Interviewer: A phenylalanine on a loop stands out in this site on our target, bacterial translation elongation factor G. The binder is a 92-residue minibinder.

The target sequence is: MILEPVMHVEVETPEEYAGNIMGDLSSRRGMVQGMEERFGSQIIRADVPLAEMFGYSTTLRSMSQGRATYSMEFHHYAEAPRNVADEIIASRAKS

The starting binder is: SDEDKKDINLIIKFLVLLEEFYPGVEAMVYVDEKGNLLVFIIYEEGKKQKAEHVKIEKKDFPKFKKLLADFLKKIGLKDVDELVKKFEEENQ

Structure prediction before any mutation:
């Protein structure tokens, strides 16, 4: 069974971008855990597979006109999607 | 364990910096049934897209920088020592 890292992601953003940011995180196989207000900003928390977080800094900057920031840390391993696992298993057999 | 999580976080930070450092390079990380990391690096060589991978066993997590640096040099990426130096400056 192939596993993938799932990251705990926090995004701090002005309220006007929060909806689009949550939608984007969900499209990355992310599960939004919650949103709260802190010091006039919105803090979005989500669990997102690491594979979907590469290049995120550039996307977030574009979505928020440079006004959002994020951080992430390793949370846990989860089973990788079946098609990904099959590709990895086939790749290991070739090499 | 908490020690493994710290090492995994550092490895992930290195790969994120790697993608920023080399435009057009993509990294992917998976874990096998024994807890080893499977790191795939997708890059372009000329007009061809290539993919190479390296396995980092749990016992080698603390020395991931050397293992990954050696791997990146082996596949022909340039300025790998500069990447490592930048990573160390950001993560002490």
């Amino acid at each position: 069974m192939i596993l993938e890292p799932v990251m705990h992601v926090e995004v701090e953003t002005p309220e006007e971008y929060a909806g689009n940011i949550m939608g984007d995180l969900s499209s990355r196989r992310g599960m939004v855990q919650g949103m709260e207000e802190r010091f006039g900003s919105q803090i979005i928390r989500a669990d997102v597979p690491l594979a979907e977080m590469f290049g995120y800094s550039t996307t977030l900057r574009s979505m928020s006109q440079g006004r959002a920031t994020y951080s992430m840390e390793f949370h846990h391993y989860a089973e990788a999607p079946r098609n990904v696992a099959d590709e990895i298993i086939a790749s290991r057999a070739k090499s | 364990s908490d020690e493994d999580k710290k090492d995994i976080n550092l490895i992930i930070k290195f790969l994120v910096l790697l993608e920023e450092f080399y435009p057009g390079v993509e990294a992917m990380v998976y874990v096998d049934e024994k807890g080893n990391l499977l790191v795939f690096i997708i890059y372009e060589e000329g007009k061809k897209q290539k993919a190479e991978h390296v396995k980092i066993e749990k016992k080698d997590f603390p020395k991931f920088k050397k293992l990954l640096a050696d791997f990146l040099k082996k596949i022909g990426l340039k300025d790998v020592d500069e990447l490592v130096k930048k990573f160390e400056e950001e993560n002490q």

How do the two meet?

Designer: The binder's first helix lies across that phenylalanine, F54, and the target's M7, L50 and F74. Its first strand makes a backbone hydrogen bond with the target's L3, and its first two strands reach a target helix carrying V84 and I88. All the structures and outcomes we discuss are computed, not measured. Each trial is compared with the parent sequence, meaning the best design up to that point.

Interviewer: What comes of K5→M/I12→M, both in the binder's first helix?

Designer: Predicted binding is far weaker. In the parent sequence, K5 rests against the target's F74, and I12 sits among its M7, L50 and F74. With both methionines, the binder cannot be placed reliably, so there are no new contacts to read and neither replacement can be singled out.

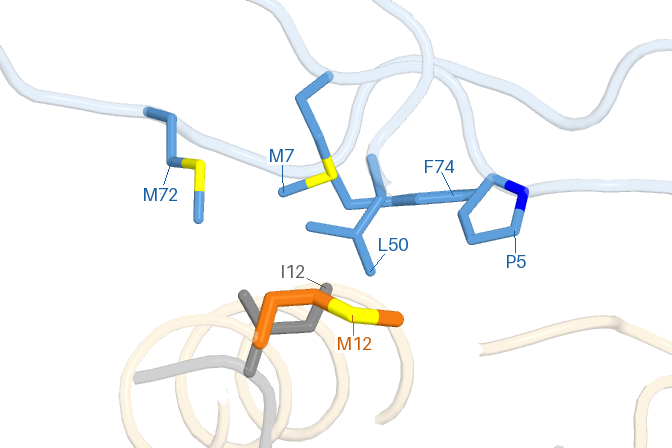
The binder's I12→M is shown with the old side chain in gray, the new one in orange, and target residues P5, M7, L50, M72 and F74 in blue. Dashes in these pictures mark polar contacts in a single prediction; the text follows the consensus of the predictions, so the two can differ.

Interviewer: And A27→I, in the first strand?

Designer: It is far superior by the score and becomes the parent sequence. Both side chains touch the target's F54, but alanine offers only a methyl group, and isoleucine probably covers more of the ring. Elsewhere, the binder's Y30 gains a contact with the target's A80.

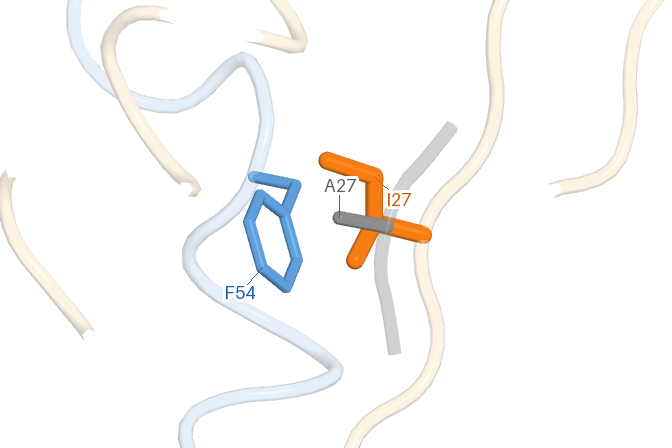
The binder's A27→I appears beside target residue F54.

Interviewer: How does K5→E fare in the first helix?

Designer: Predicted binding is weaker, so K5 stays. Glutamate still reaches the target's F74, while the binder's E33 stops resting against the target's M1. Lysine's longer hydrocarbon stem or its positive charge may suit the aromatic ring better than a carboxylate does.

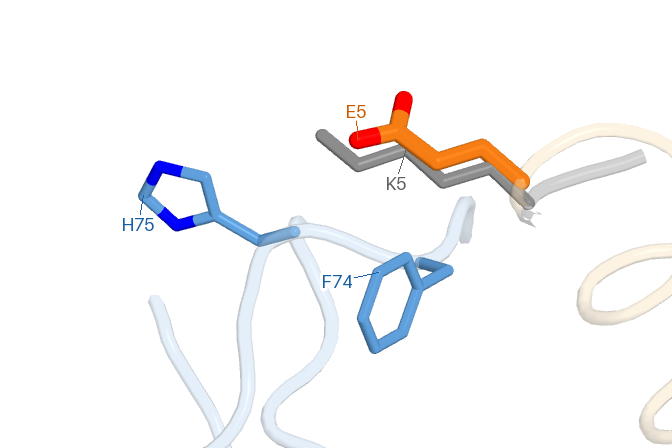
The binder's K5→E is drawn with target residues F74 and H75.

Interviewer: What about H53→S, in the third strand?

Designer: The score is essentially unchanged, and the replacement is not kept. Histidine only grazes the target's S91 and S95, and serine makes no lasting contact. This position seems to contribute little to the interface.

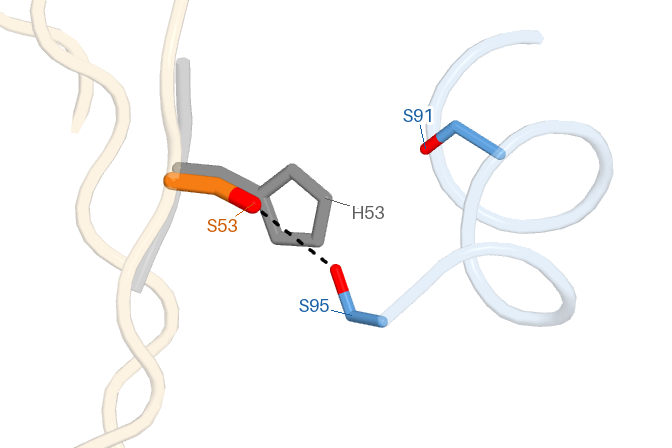
The binder's H53→S is shown with target residues S91 and S95.

Interviewer: What does E33→A do, in a binder loop?

Designer: It leaves predicted binding about the same, and E33 remains. Glutamate lies against the target's M1 and hydrogen-bonds to its backbone, whereas alanine hardly reaches it. A hydrogen bond at a chain end may be worth little, since water can readily take its place.

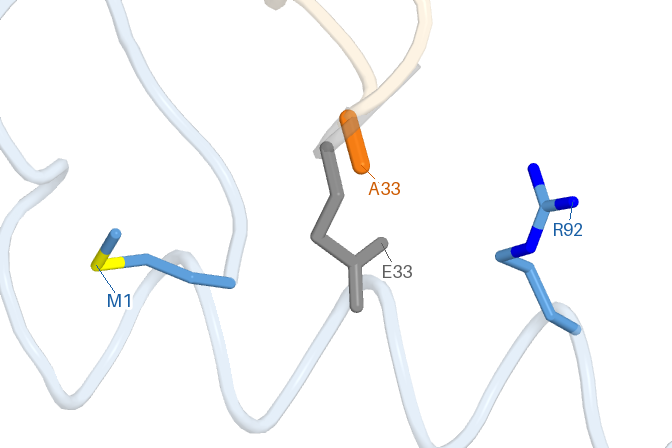
The binder's E33→A appears with target residues M1 and R92.

Interviewer: How about Y30→L/F40→W, in the first and second strands?

Designer: The pair is superior by the score, and both are carried forward. Y30 touches the target's I2, A80, V84 and I88, and leucine keeps all but A80. Tryptophan retains the contacts of F40 with the target's I88 and S91 and extends to R92. The binder's V31 also picks up the target's P5. Leucine may fit this aliphatic patch well, or the larger ring may cover more of the helix, but the trial does not separate the two.

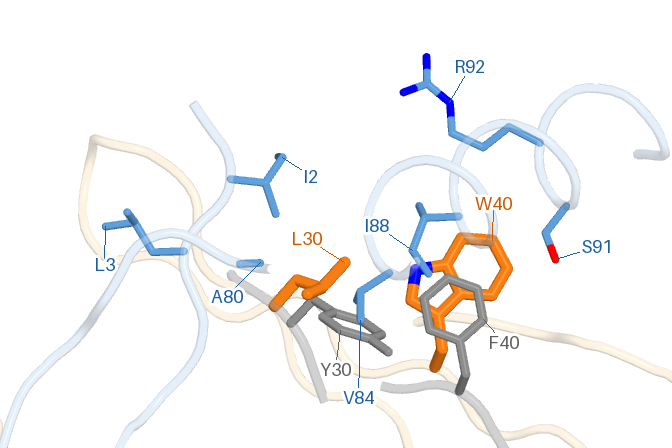
The binder's Y30→L/F40→W is drawn with target residues including I2, V84, I88, S91 and R92.

Interviewer: What happens with K5→F/E33→F, in the helix and the loop?

Designer: That design is inferior by the score and is set aside. F5 meets the target's F74 as lysine does, while F33 trades a hydrogen bond to the backbone of the target's M1 for nonpolar contact with that residue. Neither ring finds a new partner, so they may mostly add exposed greasy surface.

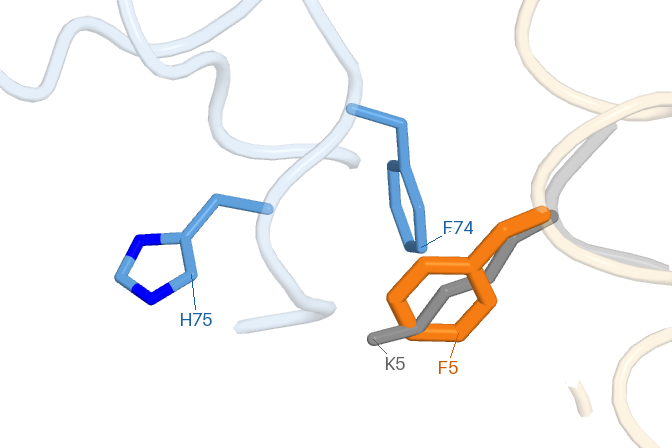
The binder's K5→F is shown near target residues F74 and H75.

Interviewer: And V16→I/M28→L, in the first helix and first strand?

Designer: Predicted binding is stronger, making this the parent sequence. I16 keeps valine's contact with the target's F54 and adds M72. L28 touches the target's V84 as well as I88, where methionine reaches only I88, though the binder's W40 loses the target's S91. Both replacements plausibly fill hydrophobic space, and either could account for the gain.

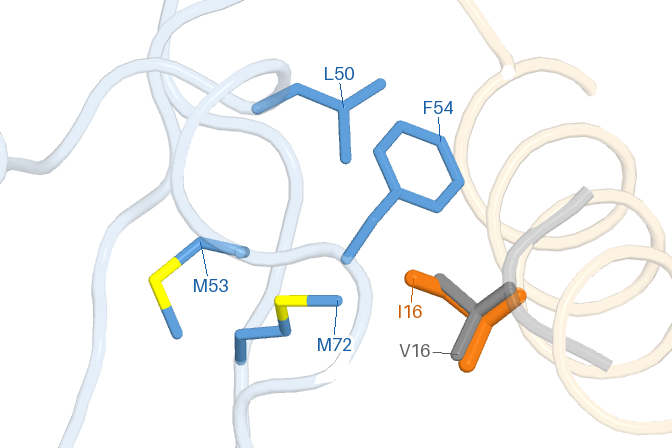
The binder's V16→I appears among target residues L50, M53, F54 and M72.

Interviewer: Where does L30→F/V31→A, within the first strand, come out?

Designer: About level by the score, so the parent sequence stands. At position 30, phenylalanine keeps the target's I2 and exchanges I88 for A80 and V84. A31 retains the backbone hydrogen bond to the target's L3 and the contact with Y77, but no longer nestles against L3 and P5. The binder's L37 gains the target's Y77, while its L28 loses V84. Gains and losses may simply cancel.

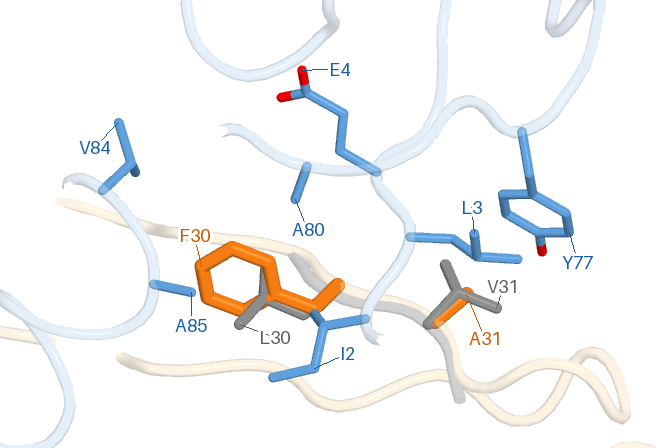
The binder's L30→F/V31→A is drawn with target residues including I2, L3, Y77, A80 and V84.

Interviewer: What follows from I8→N/L30→S, in the first helix and first strand?

Designer: Much weaker predicted binding, and neither is kept. In the parent sequence, I8 leans on the target's F74, and L30 on its I2 and I88. The variant has no dependable modelled arrangement on the target. Polar side chains probably undermine these hydrophobic contacts, although their separate costs are unknown.

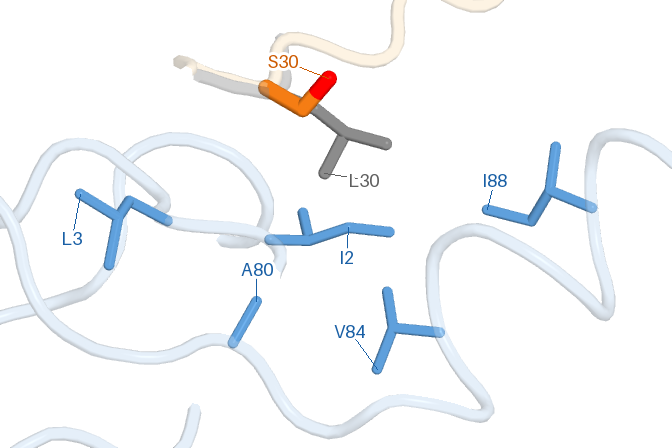
The binder's L30→S is shown with target residues I2, L3, A80, V84 and I88.

Interviewer: How does I27→V/L28→M do, in the first strand?

Designer: By the score it is inferior, so I27 and L28 stay. Valine still touches the target's F54, with one carbon fewer. Methionine keeps the target's I88 but loses V84, while the binder's W40 regains the target's S91. Both replacements may loosen the fit, which would agree with the earlier trials at these positions.

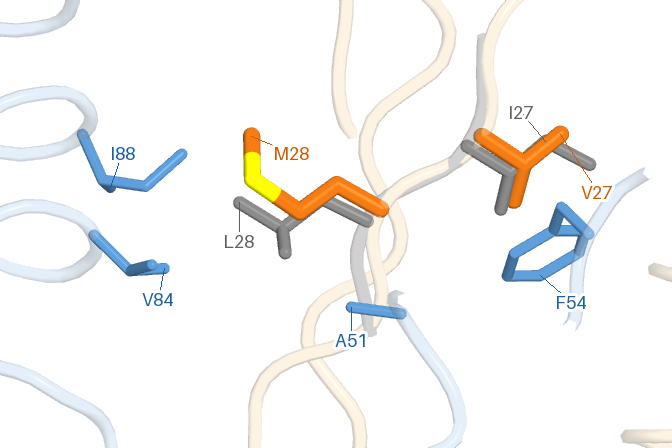
The binder's I27→V/L28→M appears with target residues A51, F54, V84 and I88.

Interviewer: What about L15→F/D32→T, in the first helix and first strand?

Designer: Predicted binding weakens, and the pair is dropped. Position 15 touches the target's F54 with either side chain, and position 32 only brushes the target's L3 in both designs. The contacts do not explain this result.

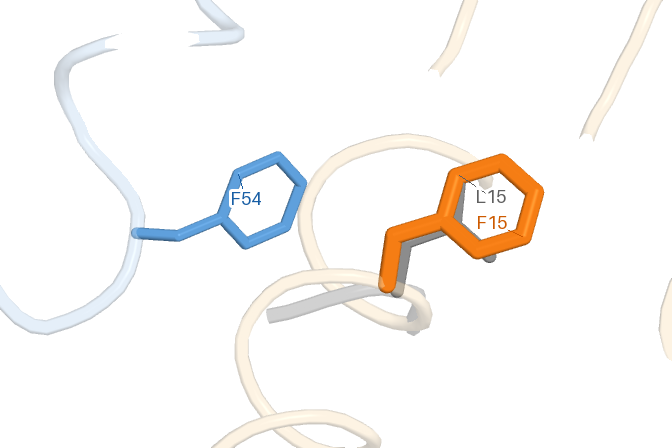
The binder's L15→F is drawn beside target residue F54.

Interviewer: And I12→A/L30→F, in the same helix and strand?

Designer: It is far inferior by the score, and the parent sequence holds. A12 still meets the target's M7 and L50 but loses F74, as does the binder's N9. The binder's I16 gains the target's L50 and M53, F30 adds A80 and V84, and L28 loses V84. Since L30→F also appears in a trial that comes out level, I suspect the space left by shrinking I12, though that replacement is not isolated.

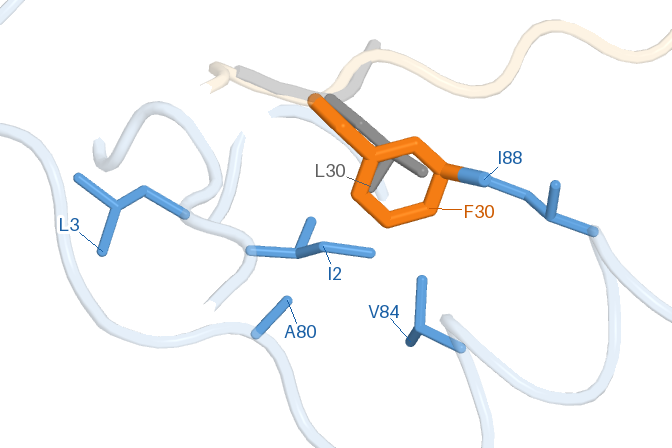
The binder's L30→F is shown among target residues I2, L3, A80, V84 and I88.

Interviewer: What is the result of L28→V/D32→F, both in the first strand?

Designer: Predicted binding is much weaker, so neither goes forward. Leucine sits against the target's V84 and I88, which the shorter valine scarcely reaches. Position 32 merely swaps a glancing contact with the target's L3 for one with I2, and the binder's V31 adds the target's E4. Lost reach at position 28 is a plausible cause, but an exposed F32 could also contribute.

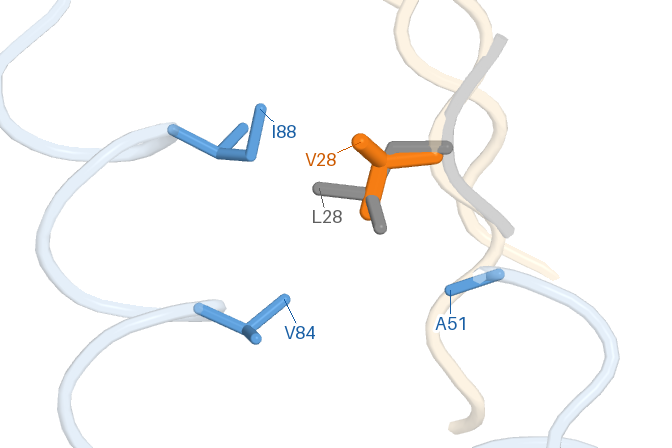
The binder's L28→V appears with target residues A51, V84 and I88.

Interviewer: How does V31→E fare on its own in that strand?

Designer: The score puts it far below the parent sequence, which keeps V31. Glutamate preserves the backbone hydrogen bond to the target's L3 and still touches L3 and Y77, but loses P5. The binder's L37 gains the target's Y77. A31 also loses P5, in a design that holds level, so the likelier problem is placing a charge in largely nonpolar surroundings.

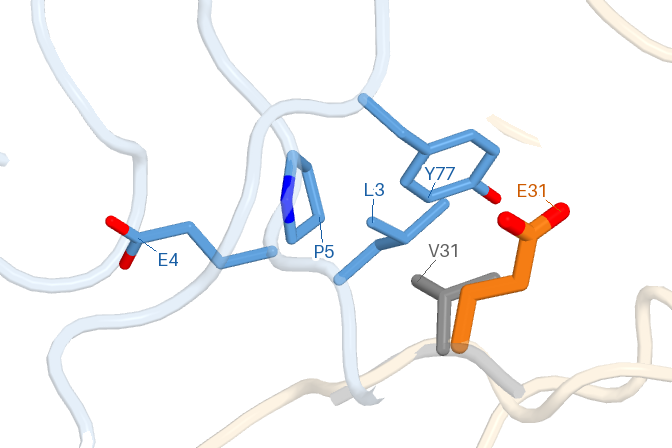
The binder's V31→E is drawn with target residues L3, E4, P5 and Y77.

Interviewer: What comes of I12→M/V31→T, in the first helix and first strand?

Designer: Far weaker predicted binding, and the pair is not kept. M12 retains the target's M7 and L50 but trades F74 for P5. T31 keeps the backbone hydrogen bond and its contacts with the target's L3 and Y77, while losing P5. New contacts from the binder's K13 to the target's M72, and from I16 to L50 and M53, do not compensate. The cost may come from leaving F74, from putting a hydroxyl where valine has a methyl, or from both.

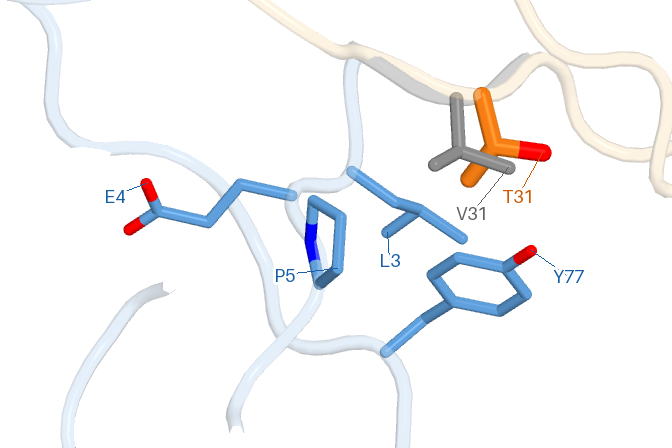
The binder's V31→T is shown with target residues L3, E4, P5 and Y77.

Interviewer: Which design is best overall?

Designer: The one carrying V16→I/A27→I/M28→L/Y30→L/F40→W. It is far superior to the start by the score, and its interface is predicted with confidence.

Its sequence is: SDEDKKDINLIIKFLILLEEFYPGVEILVLVDEKGNLLVWIIYEEGKKQKAEHVKIEKKDFPKFKKLLADFLKKIGLKDVDELVKKFEEENQ

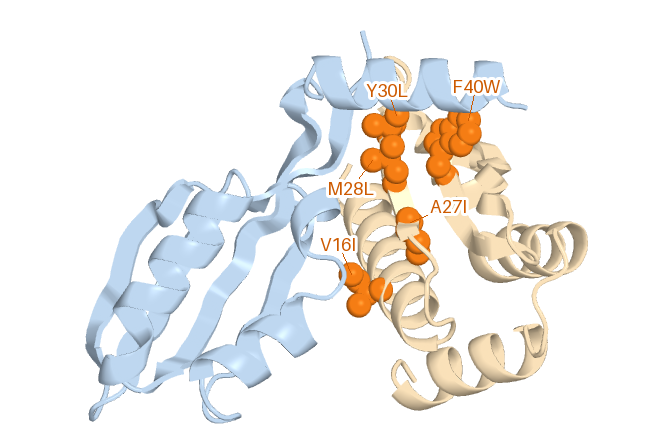
The whole final complex is shown with the target in pale blue, the binder in pale orange, and side chains that differ from the start as orange spheres.

Interviewer: So what does this target want from a binder?

Designer: The predictions favor well-fitted aliphatic side chains over a broad hydrophobic surface. Around the target's F54, they favor isoleucine at binder position 27, the clearest single gain, alongside L15, I16 and E19. At the target's F74, they favor keeping the binder's K5, I8 and I12, with N9 hydrogen-bonding to the target backbone. Beside the target's L3, they favor a backbone pairing and a small nonpolar side chain at binder position 31. Against the target's I2, V84 and I88, they favor the binder's L28, L30 and W40, although that evidence comes from paired replacements.

They disfavor glutamate at binder positions 5 and 31. With less certainty about the individual causes, they also disfavor alanine or methionine at 12, a shorter side chain at 28, and polar residues at 8 and 30. Bulk alone is no remedy, as no design with an added phenylalanine is superior by the score, and trimming the peripheral side chains at 33 and 53 makes little predicted difference.